Interface edits in a minibinder against a VOC domain-containing protein

The target is a VOC domain-containing protein from Actinomycetota.

Target sequence: MPTTPTTGPDFVSFQVRDLDASATFYADVIGLSRIPAPNPDAVVFSTGPDHTAFAVRRPFPGVDLDAATPAPGYGIGVWFRNEDPVAVHGRVLAAGATVVQAPFDGPFGTQFAVLDPDGYTVTVHGDAA

Starting binder sequence: SEAEEVARAIERLAGDRGALLAVYEEEGERWYLLIFESGTAAVFMAEGDAEKFHVIKARAAYEIAGDAPIRRISPEELREILRELRR

In silico complex, binder last:
Amino acid sequence: MPTTPTTGPDFVSFQVRDLDASATFYADVIGLSRIPAPNPDAVVFSTGPDHTAFAVRRPFPGVDLDAATPAPGYGIGVWFRNEDPVAVHGRVLAAGATVVQAPFDGPFGTQFAVLDPDGYTVTVHGDAA
Amino acid sequence: SEAEEVARAIERLAGDRGALLAVYEEEGERWYLLIFESGTAAVFMAEGDAEKFHVIKARAAYEIAGDAPIRRISPEELREILRELRR
Repeated sequence: MPTTPTTGPDFVSFQVRDLDASATFYADVIGLSRIPAPNPDAVVFSTGPDHTAFAVRRPFPGVDLDAATPAPGYGIGVWFRNEDPVAVHGRVLAAGATVVQAPFDGPFGTQFAVLDPDGYTVTVHGDAA
Repeated sequence: SEAEEVARAIERLAGDRGALLAVYEEEGERWYLLIFESGTAAVFMAEGDAEKFHVIKARAAYEIAGDAPIRRISPEELREILRELRR
């Protein structure tokens, strides 16, 4: 029997300290499309076009985000595409969020990195030039 | 119409099969969540607004549903939902 390859990641989920604050950041600052949901413990965003999704959620039992050193998800980066990363950067500045990599032009257009409310690193990039 | 566009997209995802269904209300609107055997899911507002129609992988759909009841529906039940959507 041939091996069946694993695919994905299909879904990325961040555990966060303040669900509403994080959901606002990803919806209004980053610009992800929120899917209204009956689950009070998570906010899910559609990140297509390949049927992918991203979520922020209340921590699972036993998880202490304040124990994460230096921050939750340290060493992991998540990359989002936007056709106008400069506009996203403007919203990031207006929101007072911490930019950890200033905008620069690279093989995927303008790119920058920002910290979310819990310290997760998020990169926003454009299309290849 | 947008409702027709949504209904046709759902038909393509479902094929001639049934689905798993959750129905819920959010922001004053009725929402359907359908999970298909293909491993995809559709989440949409009953009014058929194309801007309120999402296709995602099935795993994320379970996160949307949380503890909401999910039940299996037949292809005929799915067609009835789509008929109502098209009205």

All structures and all gains or losses in binding are computed predictions, unconfirmed by measurement.

1. The first mutant combines I10V and W31F. In the starting binder, Ile10 in helix 1 makes no lasting target contact, while Trp31 in strand 2 rests on target Pro36. The pair is expected to enhance affinity and becomes the current lead. Phe31 keeps the proline contact, and binder His54 and Ile56 gain a hydrogen bond and packing, respectively, with target Ser46, although binder Glu27 loses target Arg34 and Pro36. A smaller ring may let the binder settle better, but neither edit is tested alone.

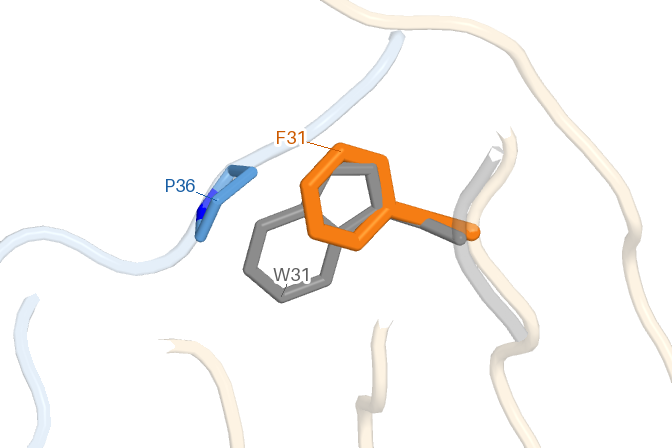
W31F beside target Pro36, with the old side chain gray, the new one orange and the target blue. Dashes in these pictures mark polar contacts in a single prediction; a bond that most other predictions lack is treated as absent in the text.

2. G66D replaces a binder loop glycine that only grazes target Asn39. The edit is expected to reduce affinity, so the lead stays. Asp66 lies against that asparagine, but binder Ile64 loses its backbone hydrogen bond to it, and binder Lys57 loses its salt bridge to target Asp10. Glycine may allow a loop shape that other residues adopt less easily.

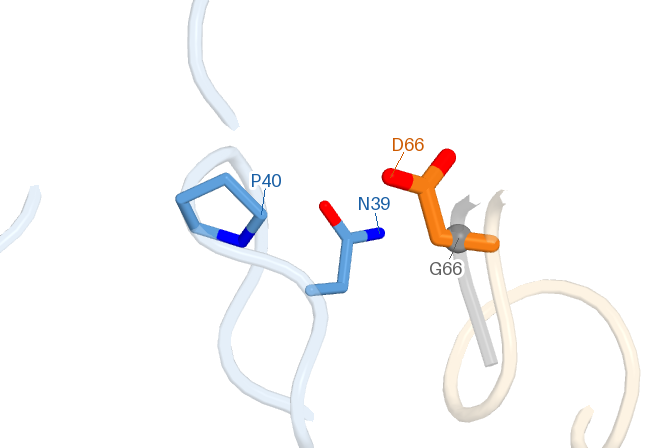
G66D with target Asn39 and Pro40.

3. K52H changes a loop lysine at the fringe of target Pro36. E63Y accompanies it in helix 2, where the glutamate contacts target Phe11, Ala42 and Val44, forms a salt bridge with Arg57 and hydrogen-bonds through its backbone to Asn39. This mutant is expected to reduce affinity sharply and is dropped. No reliable bound arrangement emerges. Losing the charge pair while adding a bulky ring is a plausible cause, though K52H may contribute.

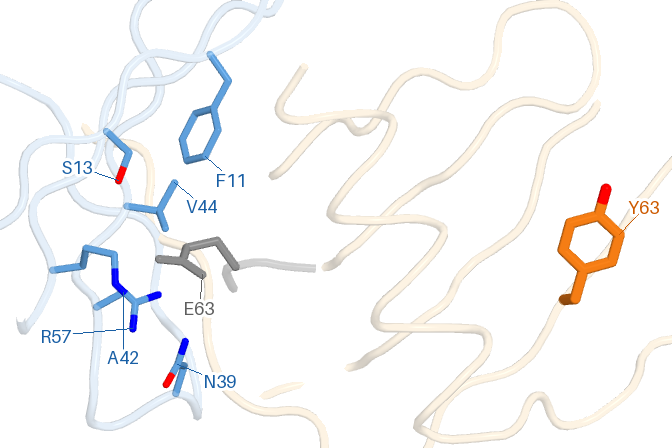
E63Y overlaid on the earlier design's pose, near target Phe11, Asn39, Val44 and Arg57.

4. F31Y adds a hydroxyl to the strand 2 ring that sits on target Pro36. Predicted affinity is essentially unchanged, and the lead keeps Phe31. Tyrosine makes the same contact, suggesting that the ring does the work and the hydroxyl adds little.

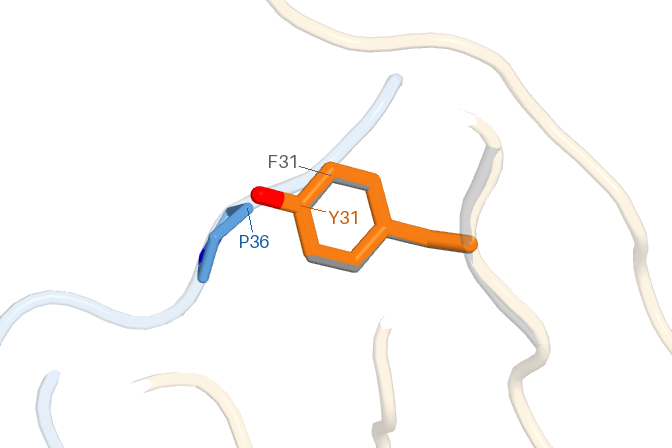
F31Y next to target Pro36.

5. E63R reverses the charge of the helix 2 glutamate that pairs with target Arg57 and touches Phe11, Asn39, Ala42 and Val44. A large reduction in affinity is expected, and Glu63 stays. The binder can no longer be placed on the target with confidence. This single edit shows that the position matters, probably because a longer, positive side chain is unwelcome beside the target's arginine.

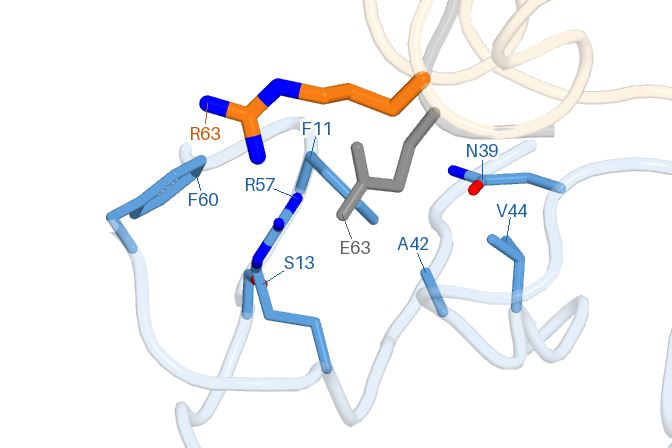
E63R overlaid on the earlier design's pose, near target Phe11, Asn39, Arg57 and Phe60.

6. V55Y enlarges a strand 4 valine touching target His51, while E63D shortens the glutamate that spans target Val44 and Arg57. Together they are expected to reduce affinity, and neither is kept. Asp63 preserves the salt bridge but misses target Val44. Tyr55 shifts to target Gly48 and Pro49, and backbone hydrogen bonds from binder Lys57 to target His51 and binder Ile64 to target Asn39 disappear. Reach may matter alongside charge at position 63, although the strand rearrangement could also be responsible.

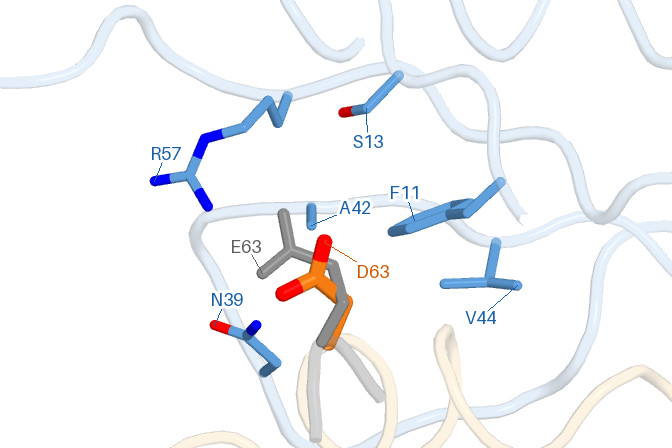
E63D among target Phe11, Asn39, Ala42, Val44 and Arg57.

7. R59A trims a helix 2 arginine that has no stable partner on the target. The edit is expected to enhance affinity and joins the current lead. Ala59 lightly brushes target Asp10 and Phe11. Binder Val55 gains a backbone hydrogen bond to target His51 and binder Ile56 reaches target Ala53, while binder Lys57 gives up its salt bridge. Removing a long side chain probably lets neighboring residues seat more comfortably.

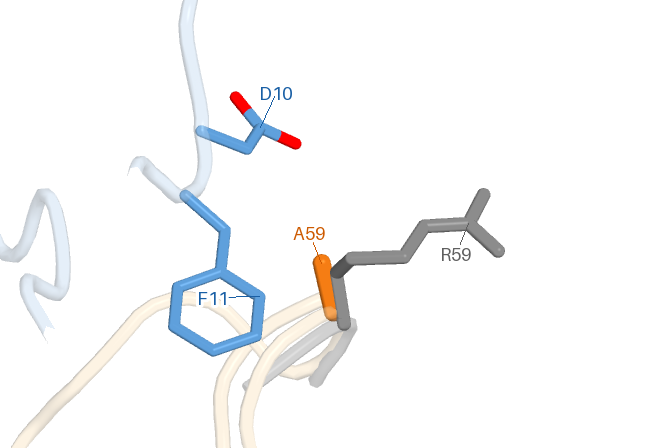
R59A beside target Asp10 and Phe11.

8. I64F alters the helix 2 isoleucine that nestles against target Ile35, Ala37 and Val44 and shares a backbone hydrogen bond with Asn39. Reduced affinity is predicted, so the lead is unchanged. Phe64 adds target Pro36 and Pro38 to its contacts but loses the backbone bond, and binder Ile56 comes off target Ile35 and Ser46. The ring seems to win its extra contacts at the expense of the surrounding fit.

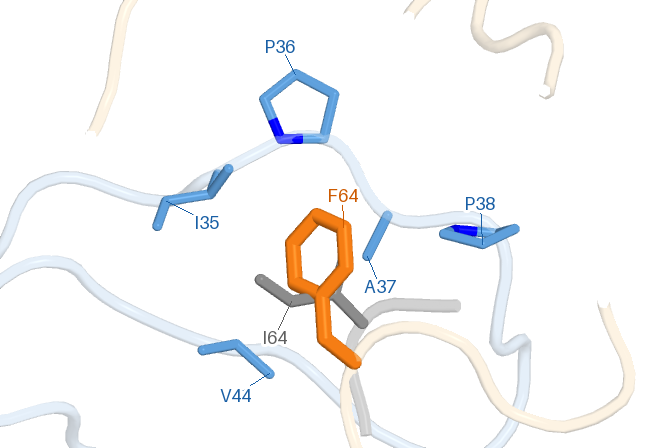
I64F with target Ile35, Pro36, Ala37, Pro38 and Val44.

9. V55H and I56L change adjacent strand 4 residues: the valine contacts target His51, and the isoleucine contacts target Ile35, Ser46 and Ala53. The mutant is expected to reduce affinity and is set aside. His55 adds a hydrogen bond to target His51, but Leu56 retains only target Ile35, and binder His54 loses its hydrogen bond to target Ser46. Those losses may outweigh the new bond, though the two edits cannot be judged separately.

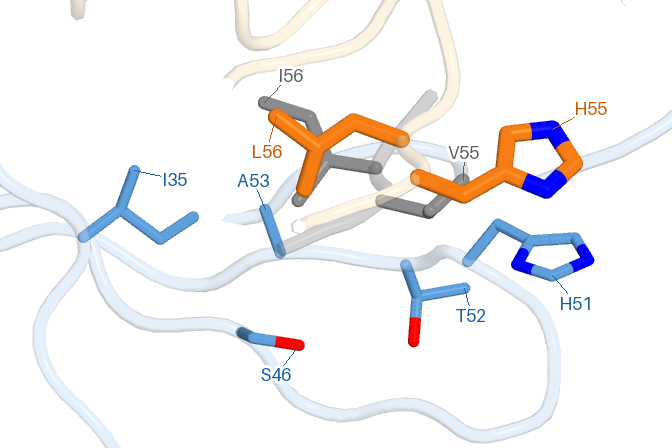
I56L and V55H near target Ile35, Ser46, His51 and Ala53.

10. F31M removes the strand 2 ring on target Pro36, and A65Y enlarges a helix 2 alanine that just reaches target Pro38 and Asn39. Affinity is expected to fall steeply, and both edits are discarded. Met31 still meets the proline, and Tyr65 gains no firmer contact. Binder Val55 loses its backbone bond to target His51, and binder Glu63 leaves target Val44. Lost aromatic packing or poorly accommodated bulk could contribute, but the contacts hardly explain so large a drop.

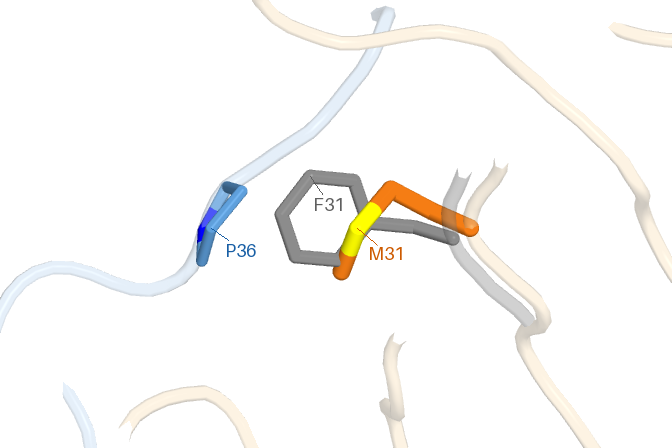
F31M against target Pro36.

11. V43W replaces a strand 3 valine resting on target Ile35, and A59I replaces the helix 2 alanine near target Asp10 and Phe11. The pair is expected to reduce affinity greatly, leaving the lead as it is. Trp43 adds packing and a hydrogen bond with target Pro36, and Ile59 presses on target Phe11. However, the two strand 4 contacts gained with R59A vanish. The larger side chains may prop the surfaces apart.

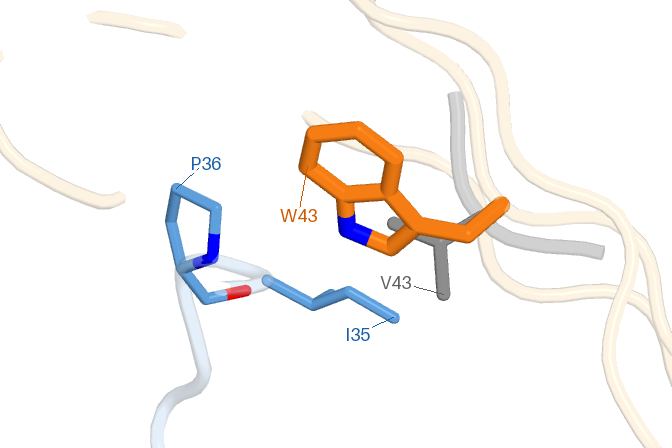
V43W with target Ile35 and Pro36.

12. E26R changes a strand 1 glutamate lying on target Pro36, and E63N neutralizes the binder's partner for target Arg57. The prediction is reduced affinity, so neither carries forward. Arg26 adds target Ala37 but sits near the like charge of target Arg34. Asn63 hydrogen-bonds to target Arg57 in place of the salt bridge and loses target Ala42 and Val44. Both repulsion and weaker anchoring are plausible causes.

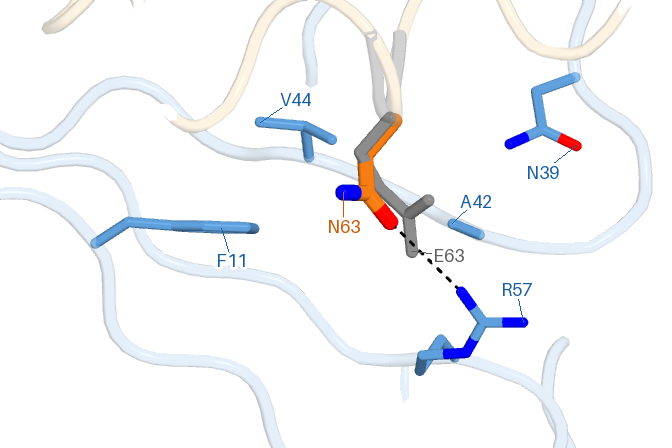
E63N among target Phe11, Asn39, Ala42, Val44 and Arg57.

13. A60I and G66V put branched side chains in place of a helix 2 alanine on target Phe11 and the loop glycine near target Asn39. This is expected to reduce affinity markedly, and the lead stands. Ile60 extends to target Val44, Ala53 and Phe54, and Val66 meets the asparagine. Meanwhile, binder Ile56 loses target Ser46 and Ala53, and binder Val55 loses its backbone bond. Ile60 may crowd strand 4, while valine may strain the loop.

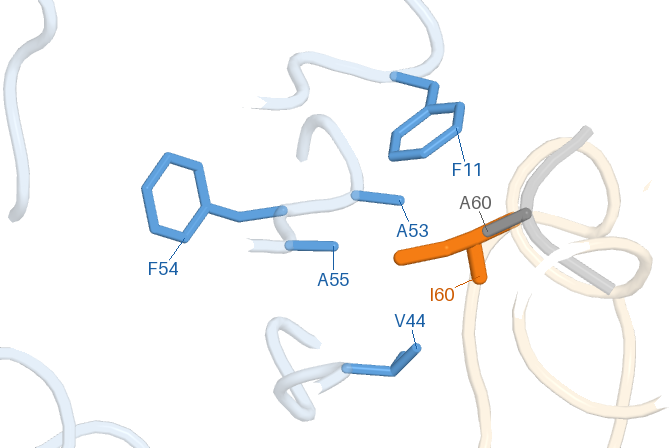
A60I with target Phe11, Val44, Ala53, Phe54 and Ala55.

14. I56S makes the strand 4 residue on target Ile35, Ser46 and Ala53 small and polar, while G66Q adds a side chain beside target Asn39. The mutant is expected to reduce affinity and is not retained. Gln66 hydrogen-bonds to that asparagine, but Ser56 only skims the surface, and binder Val55 leaves target His51. Lost hydrophobic packing is a likely cost, possibly compounded by replacing the glycine.

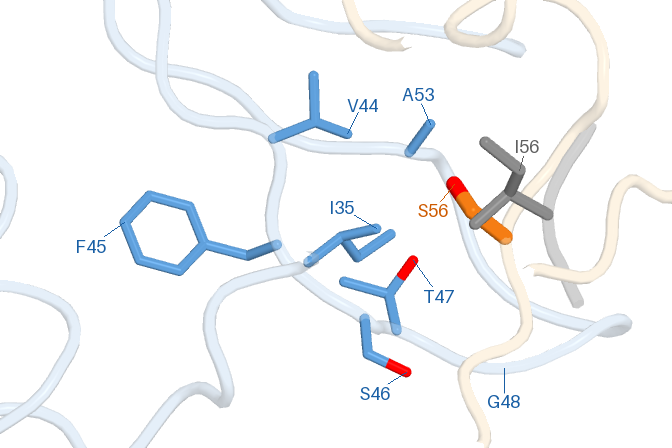
I56S near target Ile35, Phe45, Ser46, Thr47, Gly48 and Ala53.

15. I56T and E63L change the isoleucine on target Ile35, Ser46 and Ala53 together with the glutamate paired with target Arg57. A large loss of affinity is expected, and the lead keeps both original residues. Thr56 trades its packing for a hydrogen bond to the backbone of target His51. Leu63 touches only target Val44 and cannot form a salt bridge. The mutant probably weakens a hydrophobic anchor and a charged one at once.

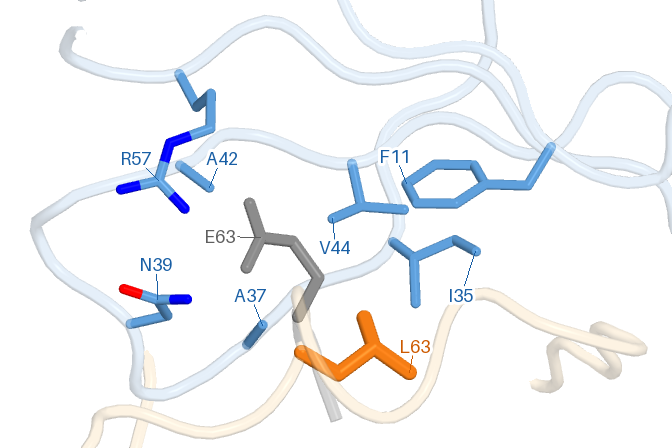
E63L with target Phe11, Asn39, Ala42, Val44 and Arg57.

16. E26Y replaces the strand 1 glutamate on target Pro36, and I56L again changes the isoleucine on target Ile35, Ser46 and Ala53. The combination is expected to enhance affinity and becomes the current lead. Tyr26 lies on the proline, and Leu56 keeps only target Ile35. Binder Val55 moves from target His51 to Pro49 and a backbone hydrogen bond with Gly48, while binder His54 adds packing on target Ser46. Aromatic rings often suit proline, so Tyr26 may help. Since I56L also appears in mutant 9, the accompanying edit seems to make the difference, and leucine's own effect remains unclear.

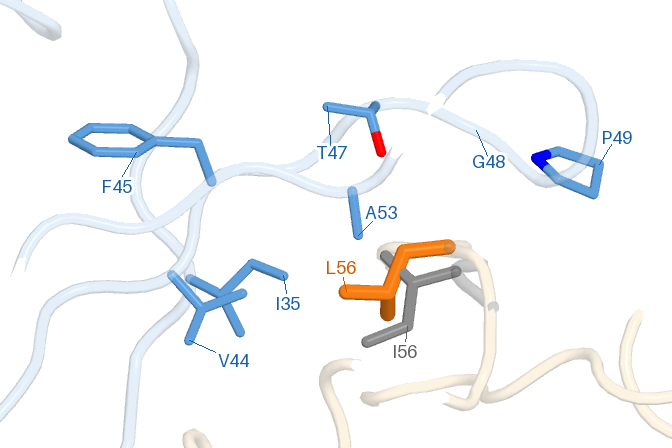
I56L near target Ile35, Val44, Gly48, Pro49 and Ala53.

17. Y24W changes a strand 1 tyrosine that covers target Pro36, Ala37 and Pro38 and hydrogen-bonds to the Pro36 backbone. V43L lengthens the strand 3 valine on target Ile35. These edits are expected to reduce affinity substantially and are dropped. Trp24 keeps target Ala37 and Pro38 but loses both interactions with Pro36, while Leu43 makes only glancing contacts. Losing the tyrosine hydroxyl is a likely cost, though a poorer fit at position 43 may share the blame.

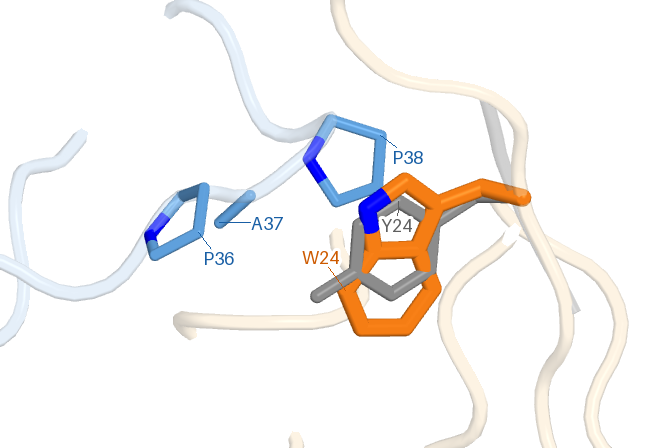
Y24W beside target Pro36, Ala37 and Pro38.

18. I64M swaps the helix 2 isoleucine on target Ile35, Ala37 and Val44, and G66L replaces the loop glycine near target Asn39. Strongly reduced affinity is predicted, so the lead holds. Met64 touches the same residues and Leu66 rests on the asparagine, but binder Glu63 loses its side-chain hydrogen bond to target Asn39, and binder Ala59 leaves target Asp10. Methionine's flexibility or a constrained loop may contribute, although these modest contact changes do not fully explain the result.

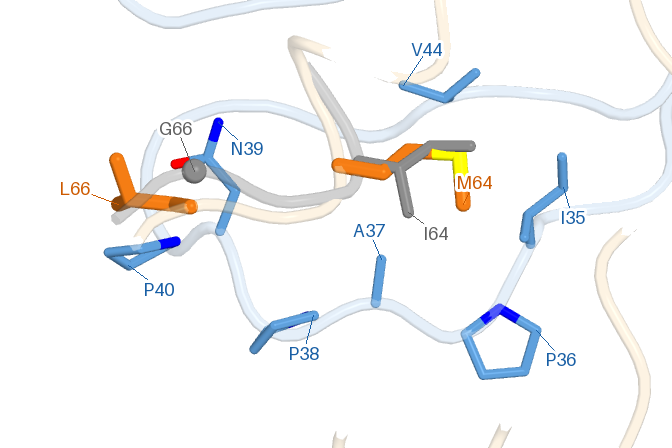
I64M and G66L with target Ile35, Ala37, Asn39 and Val44.

The best design overall is mutant 16, which carries I10V, E26Y, W31F, I56L and R59A. Together these edits are expected to enhance affinity greatly over the starting binder, and the interface is modelled with confidence.

Final binder sequence: SEAEEVARAVERLAGDRGALLAVYEYEGERFYLLIFESGTAAVFMAEGDAEKFHVLKAAAAYEIAGDAPIRRISPEELREILRELRR

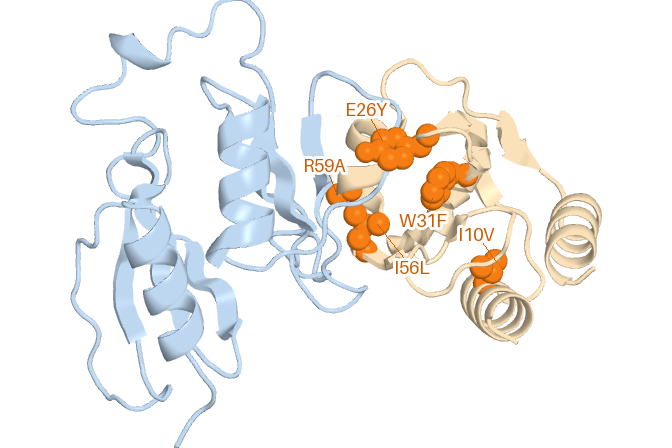
The final complex, with the target pale blue, the binder pale orange and side chains that differ from the start as orange spheres.

The predictions favor aromatic side chains around target Pro36: tyrosine at binder position 24, where it also bonds to the target backbone, tyrosine at 26, and phenylalanine or tyrosine at 31. Around target Ile35 they favor moderately sized aliphatic residues, namely binder Val43, leucine or isoleucine at 56, and Ile64. Binder Glu63 supplies both the charge to pair with target Arg57 and the length to pack nearby, and every mutant replacing it has lower predicted affinity. In strand 4, binder His54, Val55 and Lys57 add hydrogen bonds to target Ser46, Gly48 and Pro49, respectively.

The predictions also favor keeping binder Ala59, Ala60, Ala65 and Gly66 small, although only positions 59 and 66 are tested by single edits. They argue against positive charge facing target Arg57 and possibly Arg34, small polar residues at binder position 56, and extra bulk at 43 or 64. A larger side chain often gains contacts of its own while its neighbors lose theirs, so the favored designs are those that preserve the fit of the whole interface.